A serine at the start of a helix, flanked by an aspartate and a leucine, is the landmark of this site. In acyl carrier proteins that motif normally carries the phosphopantetheine arm, and our target is a putative acyl carrier protein homolog from Mycoplasmatota.

Here is the target: MNVRDVILKELRKFSNKEISDDSNIKDLNIDSLDLLQLVVTLEKNMQISISDEELLSIKTVKDIINIINKKKN

Our starting binder is an antibody Fv: VH: EVKLEESGGGLVQPGGSMKLSCVASGFTVGDDYMNWVRQSPEKGLEWVAEIEKKKKGSGTHYAESVKGRFTISRDDSKSSVYLQMNNLRPEDTGIYYCTRFGFWAFDYWGQGTLVTVSA VL: DIVLTQSPASLAVSLGQRATISCRASESVKLHTLNMLNWFQQKPGQPPKLLIYSASFLESGVPARFSGSGSGTDFSLNIHPMEEDDIAMYFCQQIRSLPITFGGGTKLEIK

The two are predicted to dock like this:
Amino acid sequence: MNVRDVILKELRKFSNKEISDDSNIKDLNIDSLDLLQLVVTLEKNMQISISDEELLSIKTVKDIINIINKKKN
Amino acid sequence: EVKLEESGGGLVQPGGSMKLSCVASGFTVGDDYMNWVRQSPEKGLEWVAEIEKKKKGSGTHYAESVKGRFTISRDDSKSSVYLQMNNLRPEDTGIYYCTRFGFWAFDYWGQGTLVTVSA
Amino acid sequence: DIVLTQSPASLAVSLGQRATISCRASESVKLHTLNMLNWFQQKPGQPPKLLIYSASFLESGVPARFSGSGSGTDFSLNIHPMEEDDIAMYFCQQIRSLPITFGGGTKLEIK
């Protein structure tokens, strides 16, 4: 499936809000523990590894999409 | 600019009660986890209590040494966090800091308010 | 409870030299790949100030002469070169699990 669609599916587990690529993770009712759980789930589902630098750099939904896209290409 | 300002400390006898206040500015107090941490020469820095951000249900957690005696609360309309302290003991003496857990760490601390529990 | 043991309790370092402070946790402070261990500086009459989060990442505005390293249970704070402004107490903190706990502190002085 589309990378963006998978990411949005996982994000909706944490937030009922409307989600766009520009949405700030903090504004989606997501704390640091939620973000870590999301990343673990994405790593497993897509068989990728996300570094600490990449994880700590995430601020928006688009940041997550960009990191995943780099890993799959 | 994020700022935290504690008040309400002072001298109290063992068994007494006291309520600390922390006024927040520069952010919405319900958007972050808020904590009380105390410091004494004997025990150093000691976490006391936490109130979760509003969107996570505002749950409360306490150090075992204060559970049942202390209550953390938040009033969003006053941009404030409180620590109600009951049945105070000499070992509760210390400087009480209000601190914000941002996204990855405790990034802002108040200046502290001194609590002295002595006969 | 996760116990953090700092060493040494007190350290005197000549200007321009390296200061090294150790923090050992009684159990791993890792959550996924992140080490949930922070370092704070505290000067007399002031609250703690965040220096390093996640073991090795500098907080904004902290000079590059501060660095952190370690993983799991063994961590170090390094200050190189030592400057007069670095005279303070230093604390490690774990946020892996409640209760949140701190090390006992290290007093850093000029030799």
């Amino acid at each position: 499936m589309n990378v963006r669609d998978v990411i949005l599916k996982e994000l909706r587990k944490f937030s009922n809000k409307e989600i766009s690529d520009d949405s700030n993770i903090k504004d989606l009712n997501i704390d640091s523990l939620d973000l870590l759980q999301l990343v673990v789930t994405l790593e497993k589902n897509m068989q990728i590894s996300i570094s600490d630098e990449e994880l700590l750099s995430i601020k928006t939904v688009k940041d997550i999409i960009n990191i995943i896209n780099k890993k799959k290409n | 600019e994020v700022k935290l300002e504690e008040s309400g400390g002072g001298l109290v006898q063992p068994g007494g009660s006291m309520k600390l206040s922390c006024v927040a500015s520069g952010f919405t107090v319900g958007d972050d986890y808020m904590n009380w941490v105390r410091q004494s020469p004997e025990k150093g820095l000691e976490w006391v209590a936490e109130i979760e951000k509003k969107k996570k249900g505002s749950g409360t957690h306490y150090a075992e040494s204060v559970k049942g005696r202390f209550t953390i609360s938040r009033d969003d309309s006053k941009s404030s966090v409180y620590l109600q302290m009951n049945n105070l003991r000499p070992e509760d003496t210390g400087i009480y800091y209000c601190t914000r857990f941002g996204f990855w760490a405790f990034d802002y601390w108040g200046q502290g308010t001194l609590v002295t529990v002595s006969a | 409870d996760i116990v953090l043991t700092q060493s040494p309790a007190s350290l005197a370092v000549s200007l321009g030299q390296r200061a090294t402070i150790s923090c050992r946790a009684s159990e791993s402070v890792k959550l996924h790949t992140l080490n949930m261990l922070n370092w704070f500086q505290q000067k007399p009459g002031q609250p703690p100030k965040l220096l390093i989060y996640s073991a090795s990442f500098l907080e904004s505005g902290v000079p590059a002469r501060f660095s952190g390293s370690g993983s799991g249970t063994d961590f170090s704070l390094n200050i190189h070169p030592m400057e007069e402004d670095d005279i303070a107490m230093y604390f490690c903190q774990q946020i892996r699990s409640l209760p949140i706990t701190f090390g006992g502190g290290t007093k850093l002085e000029i030799k």

Numbering runs sequentially along each chain rather than by an antibody scheme. Every structure and every effect on binding comes from a prediction model, with nothing measured in a laboratory.

At the outset, heavy Phe103 and Trp104 cover that serine, target Ser32. The heavy chain also meets the target's polar loop around Asn29 and Asp31, while the light chain lies across the helices bearing target Leu36 and Leu56.

## Step 1: light L31R

According to the prediction, light L31R makes the binder no better or worse at holding the target. The leucine in CDR-L1 rests against target Leu36, and the arginine rests against target Leu33 instead. Its long aliphatic stem may simply trade one greasy contact for another.

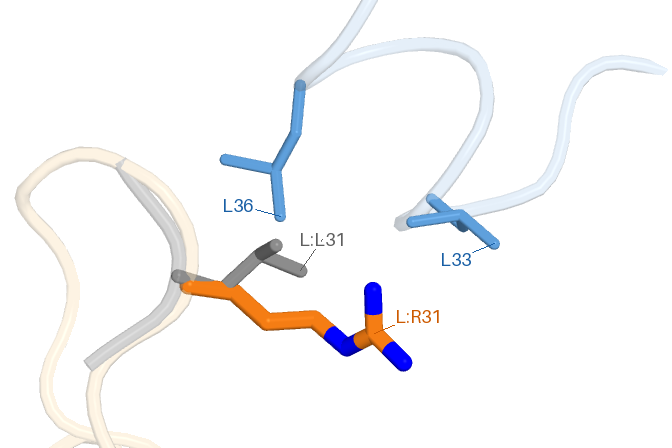
Light L31R, with the old side chain in gray, the new one in orange, and target Leu33 and Leu36 in blue. Here and below, any dashes link polar atoms that lie close in one sampled model; only those that persist from model to model count as bonds in the text.

## Step 2: heavy D31K

Heavy D31K is predicted to be neutral for binding. The aspartate in CDR-H1 has no steady partner, whereas the lysine forms a salt bridge with target Asp27. Such a pair may barely repay the cost of displacing water, and we keep the starting design.

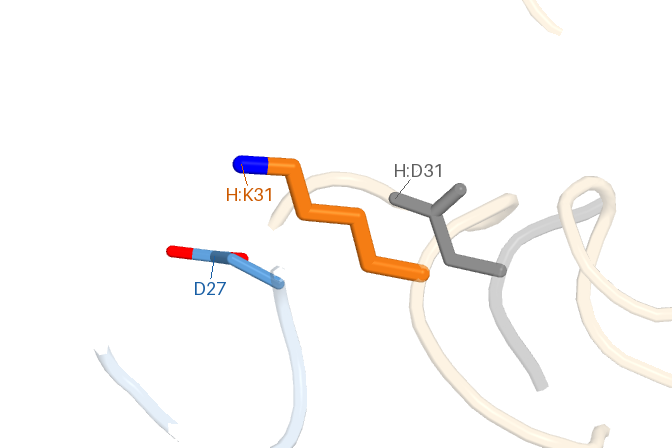
Heavy D31K beside target Asp27.

## Step 3: replacements in both chains

The binder bearing heavy Y33W + light L34R + light Y53P + light F57Y falls far below the running best in the model. No reliable pose emerges, so we can read only the old contacts. Heavy Tyr33 hydrogen-bonds to target Asp31, and the original light residues all lean on target Leu56. A charge or a proline might disturb that patch, but we cannot single out a culprit.

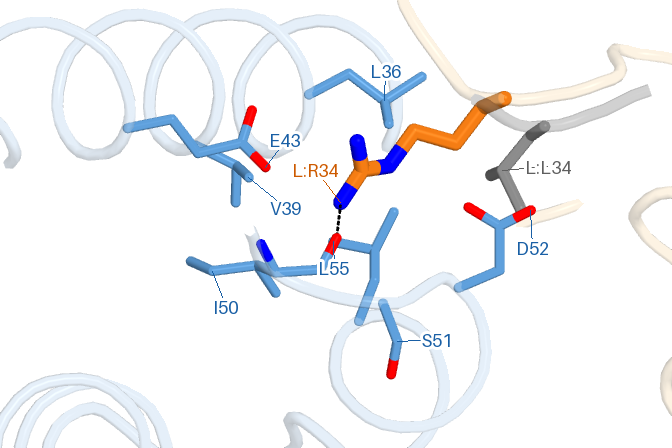
Light L34R among target residues including Leu36, Asp52 and Leu55.

## Step 4: CDR-H2 and the light loops

After heavy K55R + heavy K56F + light H32R + light F57Y, predicted binding deteriorates sharply, and the binder cannot be placed with confidence. Phenylalanine cannot keep the salt bridge from heavy Lys56 to target Asp34. That is one possible cause, though the residues touching target Asn29, Val40 and Leu56 change too.

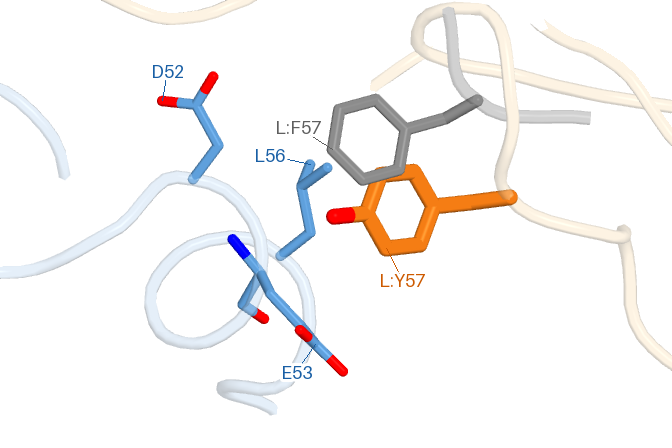
Light F57Y with target Asp52, Glu53 and Leu56.

## Step 5: light Y53W

In our computational screen, light Y53W is predicted to weaken binding. At this framework position, tyrosine and tryptophan both sit against target Leu56, so the contacts do not explain the loss. Perhaps the larger ring fits less comfortably.

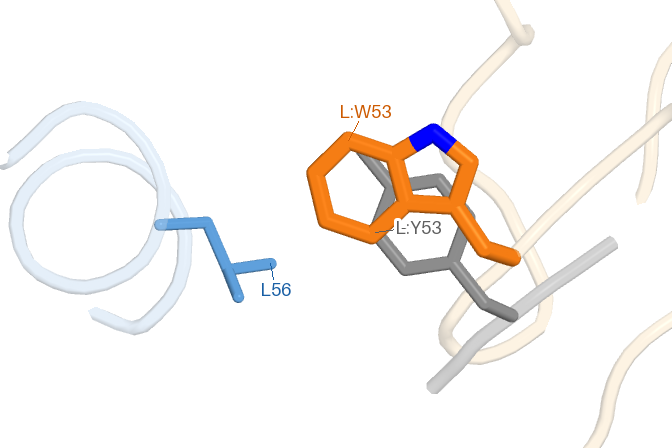
Light Y53W beside target Leu56.

## Step 6: light M36F

We evaluate light M36F, and this binder is expected to bind about as strongly as the running best. The methionine in CDR-L1 makes no lasting contact, and the phenylalanine only grazes target Leu33 and Leu36. Meanwhile light Leu34 loses touch with target Leu36, so the changes may cancel.

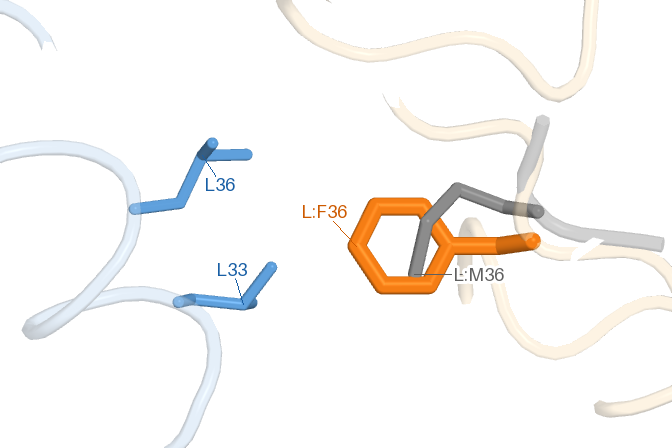
Light M36F with target Leu33 and Leu36.

## Step 7: heavy K55E

According to the prediction, heavy K55E makes the binder better at holding the target. The lysine in CDR-H2 sits near target Lys17, positive against positive. Glutamate makes a salt bridge there and keeps the packing and backbone hydrogen bond with target Asn29, whose backbone also gains a hydrogen bond from heavy Lys56. Relief of repulsion is a likely reason, and this becomes the running best.

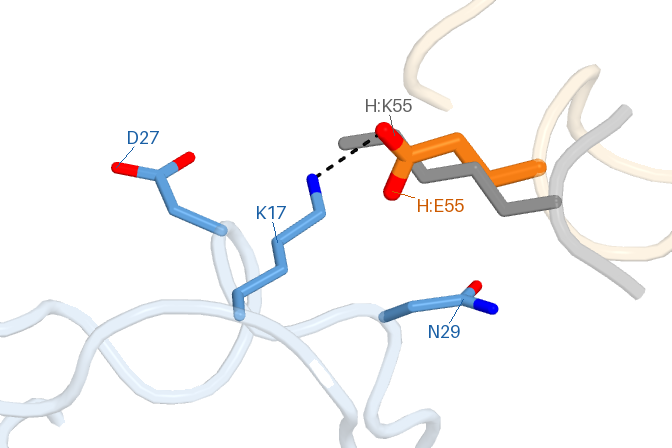
Heavy K55E with target Lys17, Asp27 and Asn29.

## Step 8: heavy D31K revisited

On this new background, heavy D31K is computed to be neutral for binding. Aspartate and lysine each just brush target Lys26, and the salt bridge from step 2 does not appear. We leave the replacement out.

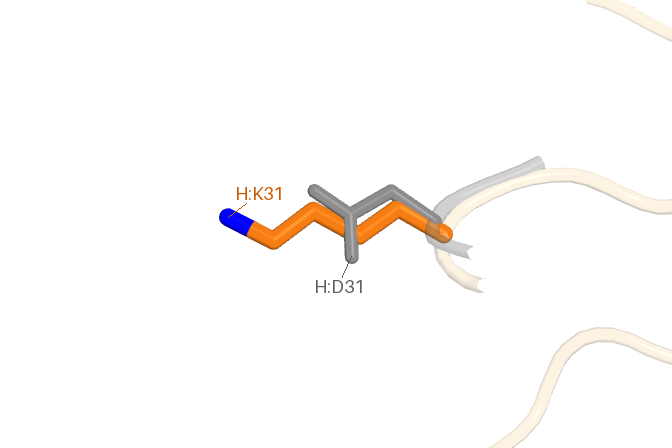
Heavy D31K, with no target residue near enough to be drawn.

## Step 9: light L31R revisited

The binder bearing light L31R performs like the running best in the model. This time arginine keeps the leucine's contact with target Leu36 and also reaches Leu33. The wider reach brings no evident benefit, and the running best stands.

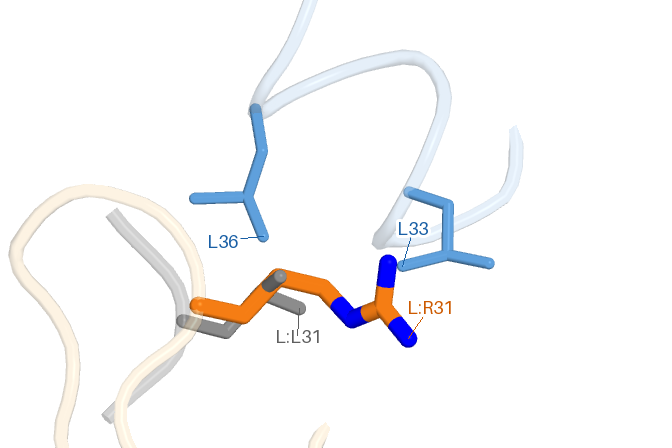
Light L31R with target Leu33 and Leu36.

## Step 10: familiar positions together

After heavy D31K + heavy E55G + light L31R + light M36F, predicted binding improves. Heavy Lys31 pairs with target Asp27, light Arg31 shifts from target Leu36 to Leu33, and light Phe36 settles onto target Leu36. Heavy Gly55 gives up the salt bridge to target Lys17 and scarcely meets Asn29, whose backbone loses its bond to heavy Lys56.

Nearby, heavy Tyr33 and Lys53 now press against target Asp31, and that lysine hydrogen-bonds to the backbone of target Ile30. Glycine may let the loop reseat while still avoiding repulsion. It is never tried alone, however, and the others look neutral singly, so the credit belongs to the set. We carry all four forward.

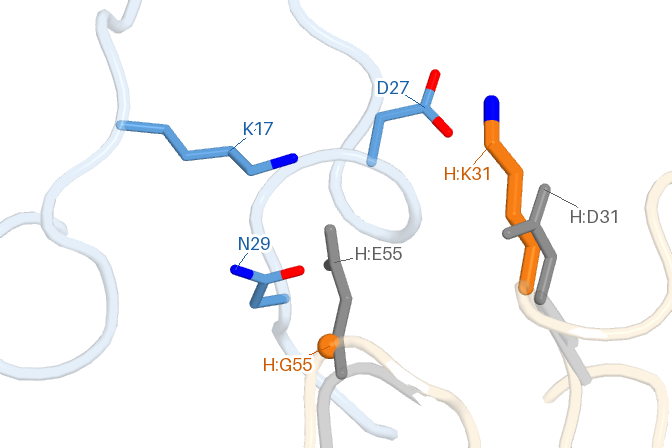
Heavy E55G + heavy D31K with target Lys17, Asp27 and Asn29.

## Step 11: heavy D32E

In our screen, heavy D32E is predicted to weaken binding. Either acid at this CDR-H1 position forms a salt bridge with target Lys26, but with glutamate, heavy Lys53 no longer lies against target Asp31. The extra methylene may nudge the neighboring loop, and the aspartate stays.

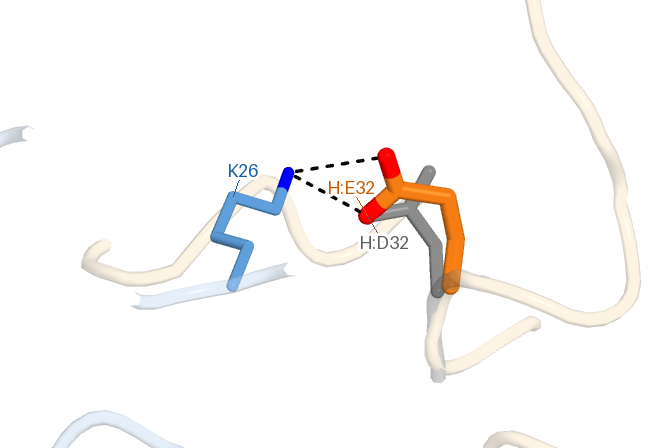
Heavy D32E beside target Lys26.

## Step 12: across four loops

We evaluate heavy K56Q + heavy W104T + light R31W + light F57L, and this binder is expected to bind far more weakly than the running best. Its pose is uncertain. Glutamine lacks the charge that pairs with target Asp34, and threonine is probably too small to span target Ser32, Leu35, Leu55 and Leu56 as tryptophan does. The light replacements may contribute as well.

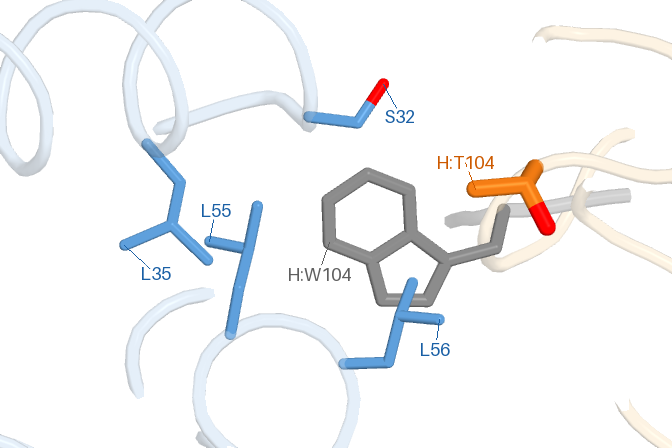
Heavy W104T laid onto the earlier design's pose, with target Ser32, Leu35, Leu55 and Leu56.

## Step 13: heavy Y33K

According to the prediction, heavy Y33K makes the binder far worse at holding the target. The tyrosine in CDR-H1 both hydrogen-bonds to target Asp31 and rests against it. You might expect lysine to suit an aspartate, yet it finds no steady partner, and contacts gained elsewhere with target Asn29 and Leu36 do not compensate. Shape and placement seem to matter more here than opposite charge.

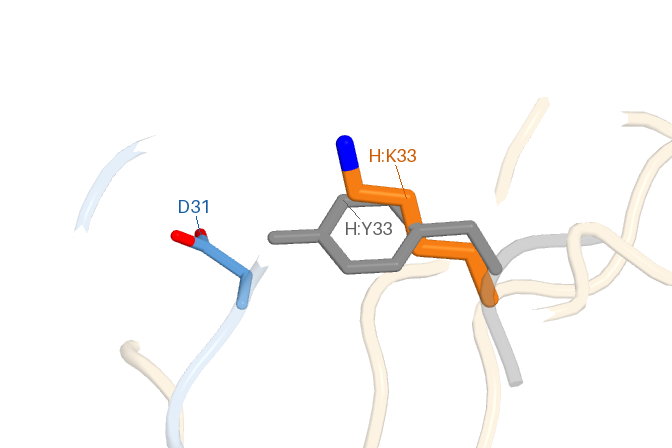
Heavy Y33K beside target Asp31.

## Step 14: a lysine and three aromatics

Heavy K53R + heavy W104T + light F36L + light F57W is predicted to be highly unfavorable for binding, and yields no trustworthy pose. The original residues reach from the target's loop at Ile30 and Asp31 to its Leu36 and Leu56. Heavy W104T again accompanies a large loss, which is suggestive, but no step isolates it.

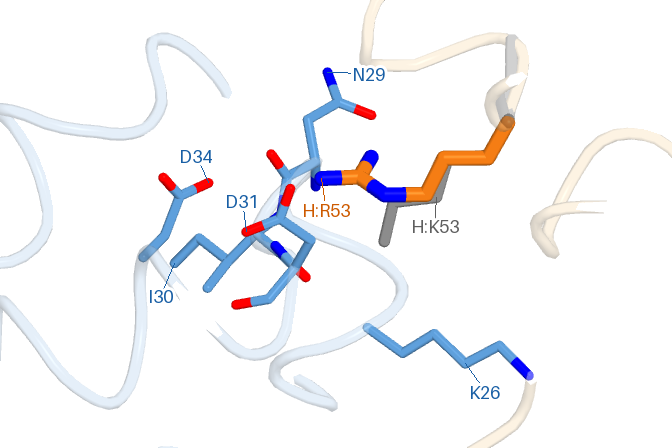
Heavy K53R laid onto the earlier design's pose, with target Lys26, Asn29, Ile30, Asp31 and Asp34.

## Step 15: heavy K53M

The binder bearing heavy K53M outperforms the running best in the model, and takes its place. Methionine in CDR-H2 gives up the lysine's hydrogen bond to the backbone of target Ile30, keeps the contact with Asp31 and adds one with Asn29. Heavy Trp104 also slips off target Leu35. An uncharged chain of similar length may be cheaper to bury against this loop.

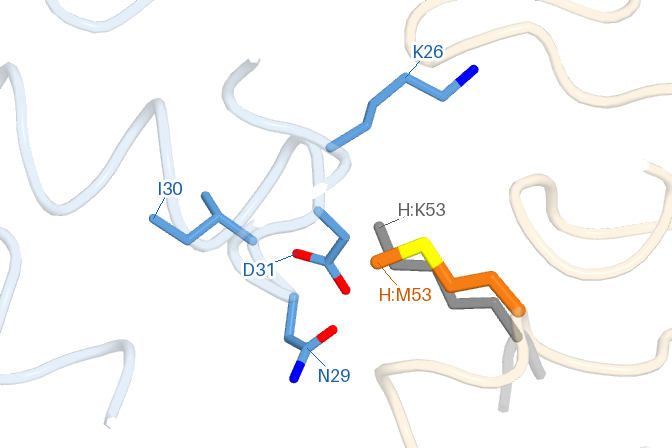
Heavy K53M with target Lys26, Asn29, Ile30 and Asp31.

## Step 16: the heavy loops and CDR-L1

After heavy Y33R + heavy G55S + light L34Y + light F36L, predicted binding deteriorates greatly, leaving no dependable pose. Losing heavy Tyr33 is a plausible cause, given step 13. But light Leu34 against target Asp52 and Leu56, light Phe36 against target Leu36, and the flexible heavy Gly55 are all replaced too.

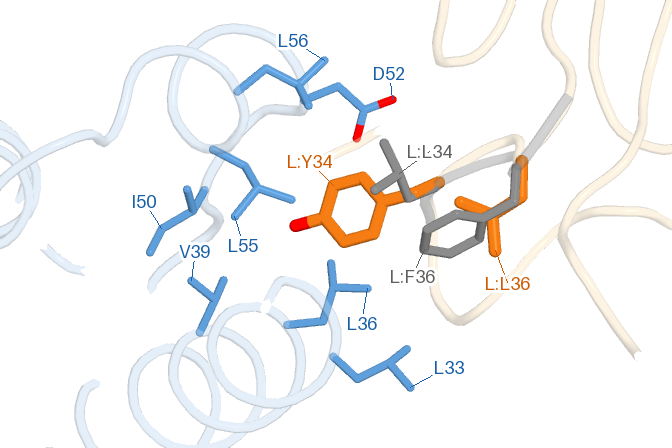
Light L34Y + light F36L among target residues including Leu33, Leu36, Asp52 and Leu56.

## What this target wants

The overall best is the design from step 15: VH: EVKLEESGGGLVQPGGSMKLSCVASGFTVGKDYMNWVRQSPEKGLEWVAEIEMKGKGSGTHYAESVKGRFTISRDDSKSSVYLQMNNLRPEDTGIYYCTRFGFWAFDYWGQGTLVTVSA VL: DIVLTQSPASLAVSLGQRATISCRASESVKRHTLNFLNWFQQKPGQPPKLLIYSASFLESGVPARFSGSGSGTDFSLNIHPMEEDDIAMYFCQQIRSLPITFGGGTKLEIK

It carries heavy D31K + K53M + K55G and light L31R + M36F. Its interface is confidently modelled, and it is predicted to bind far better than the start.

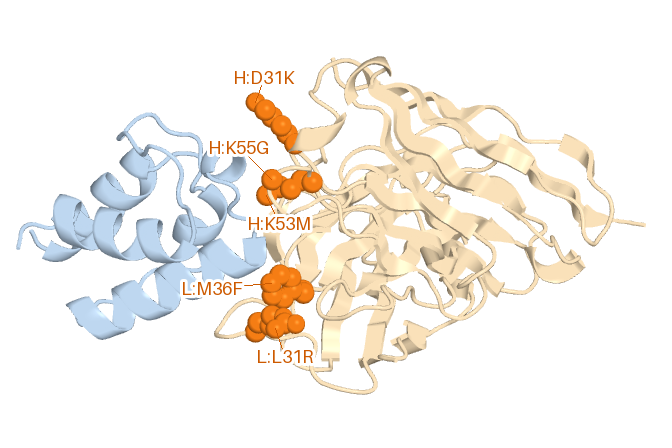
The final complex, with the target in pale blue, the binder in pale orange, and side chains that differ from the start as orange spheres.

The predictions favor aromatic cover over target Ser32 from heavy Phe103 and Trp104, with heavy Tyr33 against target Asp31. Along the target's loop, they favor uncharged methionine at heavy 53 and, apparently, no positive charge at heavy 55. Heavy Lys31, Asp32 and Lys56 supply opposite charges to target Asp27, Lys26 and Asp34, respectively.

On the light chain, Leu34, Tyr53 and Phe57 gather around target Leu56, while light Arg31, His32 and Phe36 offer stems and rings to target Leu36. Light His32 and Thr33 add hydrogen bonds to target Glu43 and Asp52.

The clearest things to avoid are lysine at heavy 33, a longer acid at heavy 32 and a bulkier ring at light 53. The predictions also favor keeping heavy Lys56, heavy Trp104, light Leu34 and light Phe57, although that evidence comes only from combined replacements.